# Designing an antibody Fv against NsrR

The target is the bacterial nitrite-sensitive transcriptional repressor NsrR.

Target sequence: MYLTQHTDYGLRVLIYTAINDDALVNISTIAVTYGISKSHLMKVVTALVKGGFLHSVRGKGGGLRLAAPPDRINIGSVVRHLEPMQLVECMGENNECLITPSCRLTGILGGAMKSFFTYLDGFTLQDLLNKPTYDLLYEPRIPIAVQ

Starting heavy (HC) and light (LC) chains, each numbered sequentially: VH: DVQLQESGPSLVKPSQTLSLTCSVTGDFHRWRFWSWIRKFPGNRLEYMGYVEKSGSPYYNPSLKSRISITRDTSKNQYYLDLNSVTTEDTATYYCANDAGSYWGQGTLVTVSA VL: DIVLTQSPATLSVTPGNSVSLSCRASQSIDGHLHWYQQKSHESPRLLIKAASKRLSGIPSRFSGSGSGTDFTLSINSVETEDFGMYFCQQSNTDIDTFGGGTKLEIK

Co-folded model of the target and the binder:
């Protein structure tokens, strides 16, 4: 099992935005920092805003900020929002598996998926913010006080 | 402007505790990590450790039993205590912050009988 | 511990010429490499972060490159104000390490 690129980029956007919380964050800057296409990040950002994890401010001088403090952004919730929830055909809406009503495979895989998210639910975005990541991603901003 | 200034003794006897203060002017509360670095004779730099916003310290393992880094947000200061010093602790001590963007001017501390 | 090896130890150059300074890590540090300049009787000054990101106010003649274990600081058309010590620093771990430095001096 692996996370999609969409979910990976979503988590990266949240990390960058959390670290640079002293100003609105520009999507183009995130794209350059991670070497990711801006068009792909726009889709991810749209999903994160829709999920209530980010706020987007329009216009010149606009940008992104977290919708809640990092210690209140649950990693399991983010992954559930961004990641497809189907492991096998039997779990999807277009199920053509002949044994679905009594299929133990669906139950076993459902249990494994529940265990996966139970583990992730023990973490917040704050848990991903450490000094190595901060040193890498923080854009020093030193506004001289305007009198 | 943001400025960092180290203060404390310039001469410390072996086996004593070296205590330094970093005083910060400017926006102390927005910083996340408060660090101490030292430069030995011969231009070797050593990262000593830091304290994070929560108050949790992280120390260079070579110093772990001897070092303490703490902060006082009400005074805009953070501190270095290094116990049981030897002549090999003679160095210029710097405080630094904000991913290495700000450094104090440094203070030379000589450990000598 | 991650060891950073800087070379050469001393680099003599005539102003106007270009130079490259090397920093090699004992294991991969991805892009967690930063470059500092330190002039005599001054504090270190951060030039380049994250291998290649030049800080605001740093002249465009400075550039950084590399990833993994091999990193380079380039100074195009060295000026007299550039002479001094240059250090690399890794931040891939909570406790950083520094290279031994390269002294850039006038030829």
């Amino acid at each position: 099992m692996y996370l999609t690129q969409h979910t990976d980029y979503g988590l990266r956007v949240l990390i960058y935005t959390a670290i640079n919380d002293d100003a609105l964050v520009n999507i183009s800057t995130i794209a350059v920092t991670y070497g990711i296409s801006k068009s792909h990040l726009m889709k991810v950002v749209t999903a994160l805003v829709k999920g209530g994890f980010l706020h987007s401010v329009r216009g010149k001088g606009g940008g992104l900020r977290l919708a809640a403090p990092p210690d209140r952004i649950n990693i399991g919730s983010v992954v559930r929002h961004l990641e497809p929830m189907q492991l096998v055909e039997c779990m999807g809406e277009n199920n053509e598996c002949l044994i679905t009503p009594s299929c133990r495979l669906t139950g076993i895989l459902g249990g494994a998926m529940k265990s996966f998210f139970t583990y992730l639910d023990g973490f917040t975005l704050q848990d991903l913010l450490n000094k190595p990541t901060y040193d890498l991603l923080y854009e020093p901003r030193i506004p001289i006080a305007v009198q | 402007d943001v400025q960092l200034q180290e203060s404390g003794p310039s001469l410390v006897k072996p086996s004593q505790t070296l205590s330094l203060t970093c005083s910060v002017t400017g926006d102390f509360h927005r910083w996340r990590f408060w660090s101490w670095i030292r430069k030995f004779p011969g231009n070797r730099l050593e990262y000593m450790g830091y304290v994070e916003k929560s108050g949790s310290p992280y120390y260079n393992p070579s110093l772990k039993s001897r070092i303490s880094i703490t902060r006082d947000t009400s005074k805009n200061q953070y501190y270095l205590d290094l116990n049981s010093v030897t002549t090999e602790d003679t160095a210029t001590y710097y405080c630094a912050n904000d991913a290495g963007s700000y450094w104090g001017q440094g203070t030379l501390v000589t450990v000598s009988a | 511990d991650i060891v950073l090896t800087q070379s050469p130890a001393t680099l003599s150059v005539t102003p106007g010429n270009s130079v490259s300074l090397s920093c090699r890590a004992s294991q991969s540090i991805d892009g967690h490499l930063h470059w500092y300049q330190q002039k005599s009787h001054e504090s270190p000054r951060l030039l380049i972060k994250a291998a290649s990101k030049r800080l605001s106010g740093i002249p465009s003649r400075f550039s950084g490159s590399g990833s993994g274990t091999d990193f380079t600081l380039s100074i195009n058309s060295v000026e007299t104000e550039d002479f001094g010590m240059y250090f690399c620093q890794q931040s891939n771990t909570d406790i950083d390490t520094f290279g031994g430095g390269t002294k850039l001096e006038i030829k």

Every structure here, and every gain, loss or tie, is computed rather than measured.

## Trial 1

Q: LC N92, in CDR-L3, only grazes target P132. Is LC N92Y worth making?

A: Probably, yes. A gain in binding is predicted, and this becomes the working design. The tyrosine still only grazes P132, so its own contacts do not explain the gain. Elsewhere, HC F33 reaches target N130, HC A99 meets target Y138 and LC S56 meets target I142.

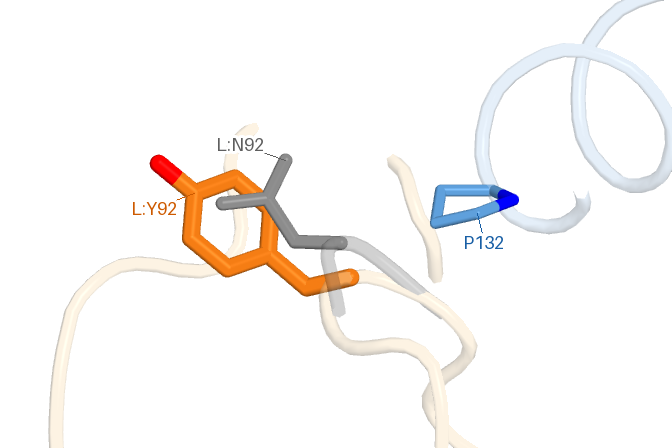
LC N92Y beside target P132, with the old side chain gray, the new one orange and the target blue. Dashes in these pictures mark polar contacts in a single prediction; some don't hold up in repeat predictions, and the text doesn't count them.

## Trial 2

Q: HC F33, in CDR-H1, rests against target N130, K131 and Y134, while LC A50, in CDR-L2, brushes target L136. Should we worry that HC F33E/LC A50W might wreck binding?

A: Yes, binding is predicted to worsen greatly, and the variant cannot be placed reliably on the target. Glutamate may be a poor substitute for the ring, or tryptophan may crowd the target's helix; the pair leaves this open.

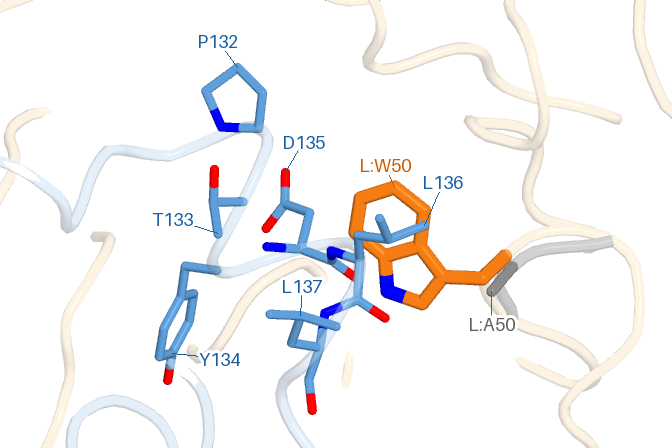
LC A50W near target P132 through L137, with the variant laid onto the earlier design's pose.

## Trial 3

Q: HC R32, in CDR-H1, hydrogen-bonds to target A18's backbone, forms a salt bridge with target D21 and leans on target Y134. HC Y50, in CDR-H2, lies against target K131. Can HC R32K/Y50K out-bind the working design?

A: No, it is predicted to fall far short, with no dependable pose. Lysine lacks arginine's flat, hydrogen-bonding head, and at HC 50 it might repel K131. Either change could be responsible.

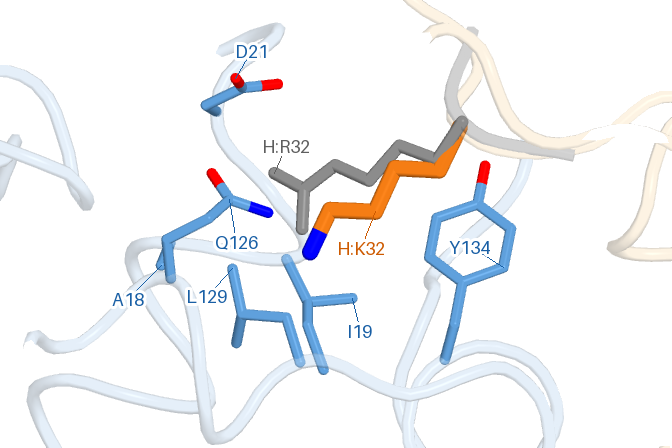
HC R32K near target A18, D21 and Y134, with the variant laid onto the earlier design's pose.

## Trial 4

Q: Now only HC Y50, the ring against target K131, changes. Is HC Y50Q harmful or helpful?

A: Harmful, the prediction suggests. Glutamine still touches K131, and LC A50 settles against target L136, but the change is dropped. In this pose, an aromatic face probably supports the lysine's long side chain better than a flexible amide does.

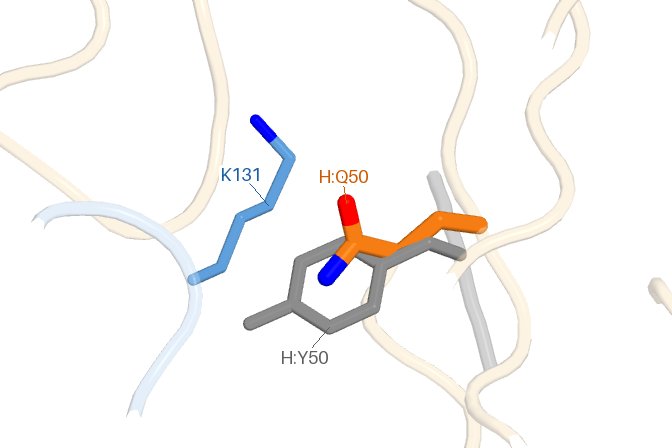
HC Y50Q beside target K131.

## Trial 5

Q: HC R30, in CDR-H1, hydrogen-bonds to target D21's backbone and touches target D22; HC Y50 still lies against target K131. Does HC R30N/Y50G make the binder stickier?

A: No, it is predicted to be about equally sticky, and the working design stays. Neither new residue keeps a steady contact, and the pose shifts, losing some contacts with target L136, Y138 and I142. However, HC H29 now meets target D22, HC A99 meets target D135 and HC Y58 covers K131. That substitute ring may explain why losing HC Y50 is tolerated here.

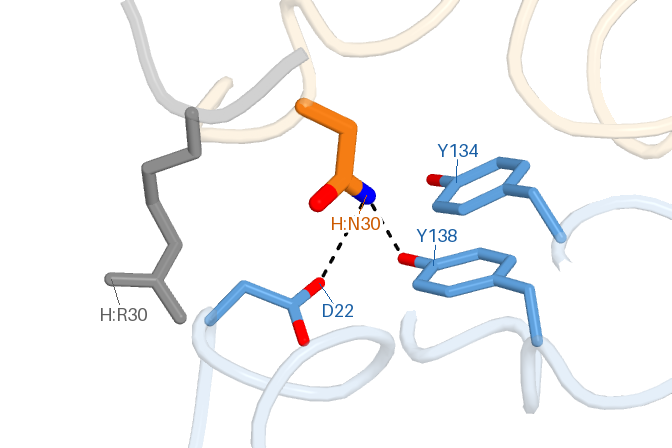
HC R30N near target D22, Y134 and Y138, with the old binder laid onto the new pose.

## Trial 6

Q: HC F33 sits against target N130, K131 and Y134. Is HC F33G worth making?

A: Probably not; binding is predicted to fall sharply, and no trustworthy pose emerges. This change comes alone, so the loss belongs to HC 33. Glycine removes the ring and may loosen the loop, suggesting that this side chain anchors the interface.

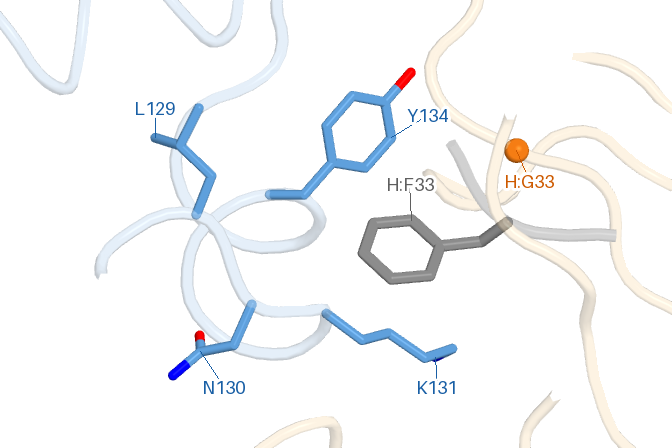
HC F33G beside target L129, N130, K131 and Y134.

## Trial 7

Q: HC S101, in CDR-H3, touches target P140, and LC H32, in CDR-L1, lies against target P132 and L136. Should we fear for binding with HC S101Q/LC H32R?

A: Yes, binding is predicted to worsen, so neither change stays. Glutamine keeps the P140 contact. Arginine keeps L136 and hydrogen-bonds to P132's backbone instead of resting against that residue, while LC K49 loses P140. Longer polar side chains may suit these nonpolar spots poorly, though we cannot apportion the loss.

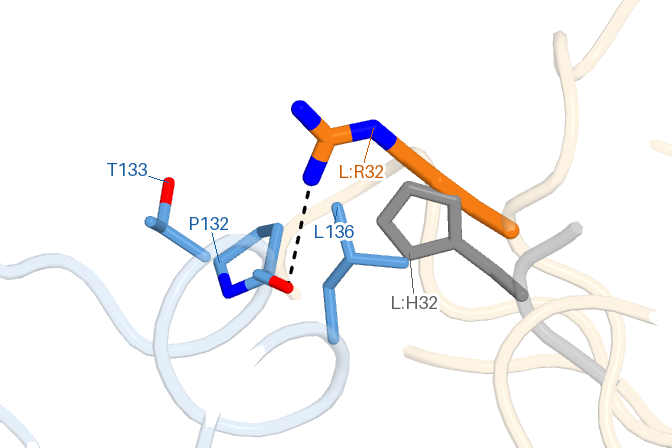
LC H32R beside target P132, T133 and L136.

## Trial 8

Q: HC F33 contacts target N130, K131 and Y134, while HC Y102, in CDR-H3, just skims target R141. Can HC F33Y/Y102K out-bind the working design?

A: Yes, it is predicted to, and both changes are carried forward. HC Y33 keeps K131 and Y134 and trades N130 for target D135, to which it hydrogen-bonds. HC K102 makes no lasting contact, and LC S56 loses target I142. Keeping the ring while adding a hydroxyl plausibly helps, but neither change is tested alone.

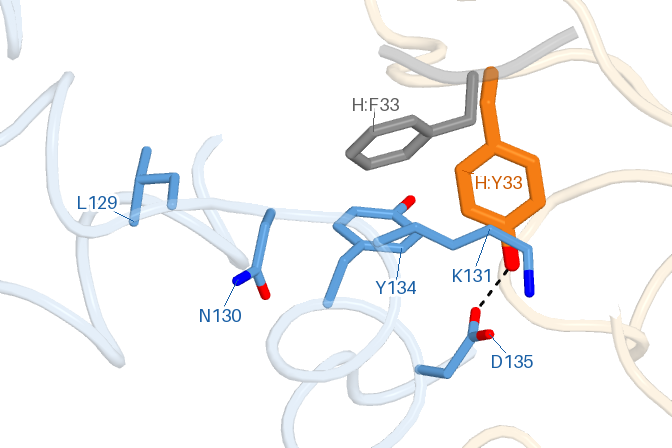
HC F33Y among target L129, N130, K131, Y134 and D135.

## Trial 9

Q: HC Y33 now lies against target K131, Y134 and D135, hydrogen-bonding to D135, and HC S101 touches target P140. Is HC Y33N/S101G harmful or helpful?

A: Harmful, by the prediction, and it is set aside. Asparagine scarcely reaches K131 and Y134, and glycine lets go of P140. LC K49 loses its bonds to the backbone of target L136 and Y138, and HC D98 ends up near the like-charged D135. The loss fits a need for a ring at HC 33, although the glycine may contribute.

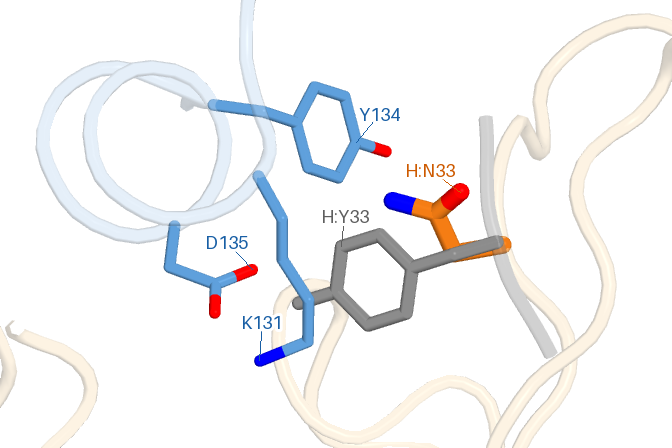
HC Y33N beside target K131, Y134 and D135.

## Trial 10

Q: LC D94, in CDR-L3, lightly touches target K131 and P132. Does LC D94K make the binder stickier?

A: No, the predicted stickiness is about the same, and the working design stands. Lysine only grazes K131, so the position is probably too peripheral for its charge to matter much. Elsewhere, HC R32 loses its contacts, while HC R30 forms a salt bridge with target D22 and HC W31 meets target N130 and Y134, perhaps compensating.

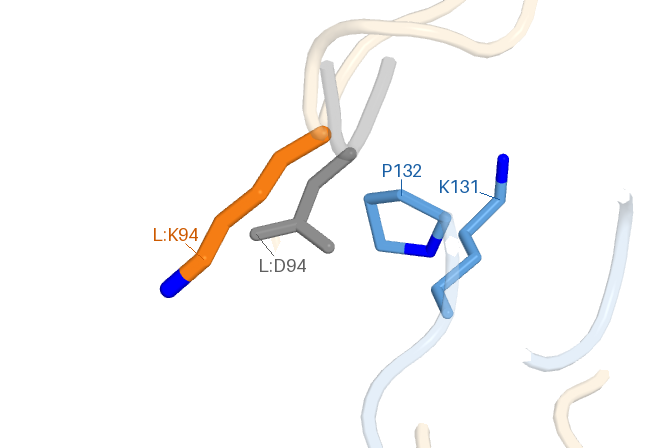
LC D94K near target K131 and P132.

## Trial 11

Q: HC R32 engages target A18, D21 and Y134, and LC S91, in CDR-L3, touches target D135. Is HC R32Y/LC S91T worth making?

A: Not for binding; no real change is expected, and we keep the working design. Threonine retains D135. Tyrosine gives up A18 and D21, but hydrogen-bonds to target L129's backbone and spreads across L129, N130, K131 and Y134. That broader contact may offset the lost salt bridge.

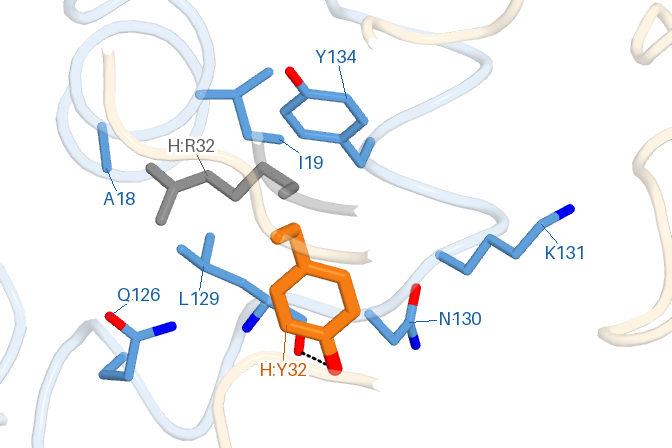
HC R32Y among target A18, L129, N130, K131 and Y134.

## Trial 12

Q: HC R32 still holds target A18, D21 and Y134, while HC D98, in CDR-H3, rests on target Y138. Should we worry about HC R32G/D98S?

A: Yes, weaker binding is predicted, and the pair is dropped. Glycine retains only a faint touch on Y134, and serine contacts Y134 instead of Y138. LC K49 also loses target P140 and its bond to target D135's backbone. Nothing appears to replace the arginine's contacts this time, though the serine may share the blame.

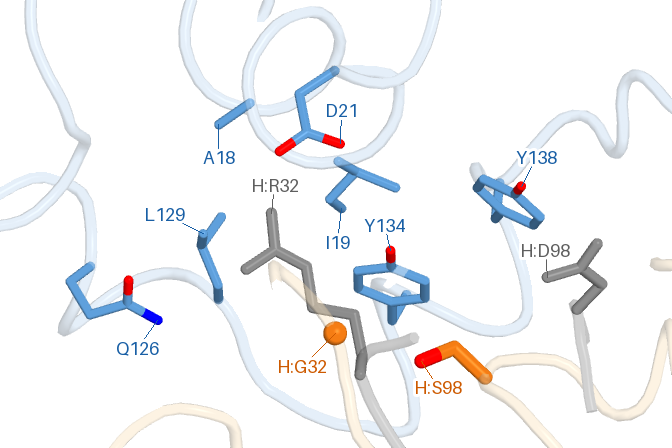
HC R32G/D98S near target A18, D21, Y134 and Y138.

## Trial 13

Q: LC D96, in CDR-L3, forms a salt bridge with target K131 but also sits close to the like-charged target D135. Can LC D96S out-bind the working design?

A: Yes, in the prediction it can, and it becomes the working design. Serine has no stable target contact. HC Y33 switches its hydrogen bond from D135 to K131's backbone, and framework residue HC Y47 now hydrogen-bonds to K131 instead of resting against it. Repulsion from D135 probably cost more than the salt bridge returned.

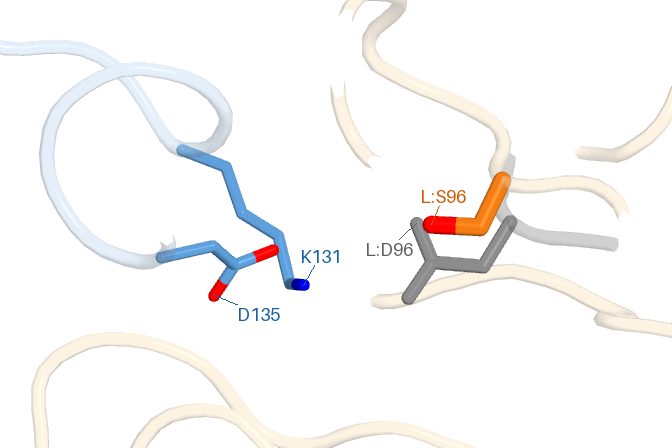
LC D96S beside target K131 and D135.

## Trial 14

Q: Neither HC D27, in CDR-H1, nor HC K102 touches the target consistently. Is HC D27N/K102Y harmful or helpful?

A: Harmful, according to the prediction, so the working design stays. Asparagine makes no steady contact, while the restored tyrosine hydrogen-bonds to target I142's backbone. HC D98 moves from target Y138 to a hydrogen bond with target Y134, which HC A99 loses. These contacts do not clearly explain the decline.

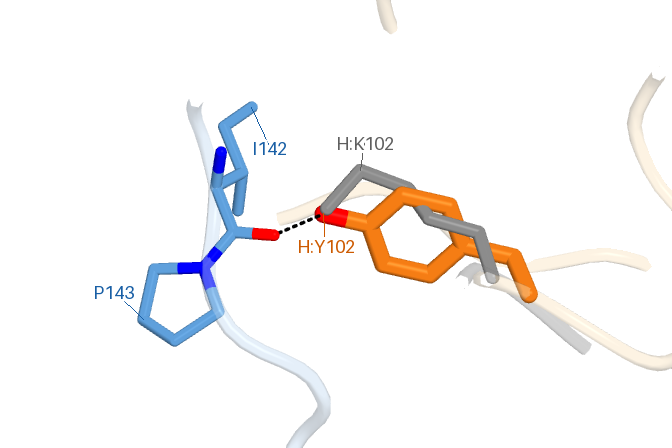
HC K102Y near target I142 and P143.

## What the target wants

The best design carries HC F33Y/Y102K and LC N92Y/D96S. It is predicted to bind far better than the starting design, with moderate confidence in its interface.

Its sequence: VH: DVQLQESGPSLVKPSQTLSLTCSVTGDFHRWRYWSWIRKFPGNRLEYMGYVEKSGSPYYNPSLKSRISITRDTSKNQYYLDLNSVTTEDTATYYCANDAGSKWGQGTLVTVSA VL: DIVLTQSPATLSVTPGNSVSLSCRASQSIDGHLHWYQQKSHESPRLLIKAASKRLSGIPSRFSGSGSGTDFTLSINSVETEDFGMYFCQQSYTDISTFGGGTKLEIK

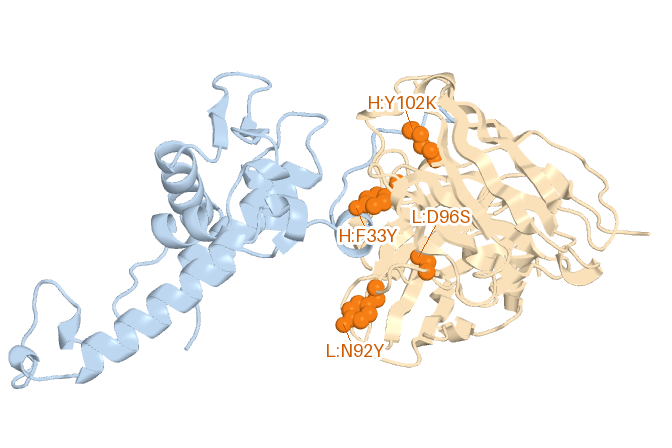
The whole final complex, with the target pale blue, the binder pale orange and the changed side chains as orange spheres.

The predictions favor aromatic side chains around target K131 and Y134: a ring at HC 33 above all, with tyrosines at HC 47 and 50. At HC 32, arginine reaches target A18 and D21, though tyrosine appears a workable alternative. Tyrosine is favored at LC 92, for unclear reasons.

Other contacts in the best design are less well tested. HC R30 pairs with target D22, and LC K53 with target E139. LC K49 bonds to the backbone of target D135, L136 and Y138. LC H32 covers target P132 and L136, while compact side chains at HC 98, 99 and 101 meet target Y134, Y138 and P140.

The predictions argue against stripping the ring from HC 33, or leaving K131 without aromatic cover near HC 50. At LC 96 they favor a small, neutral side chain over an acid beside target D135, even at the price of a salt bridge.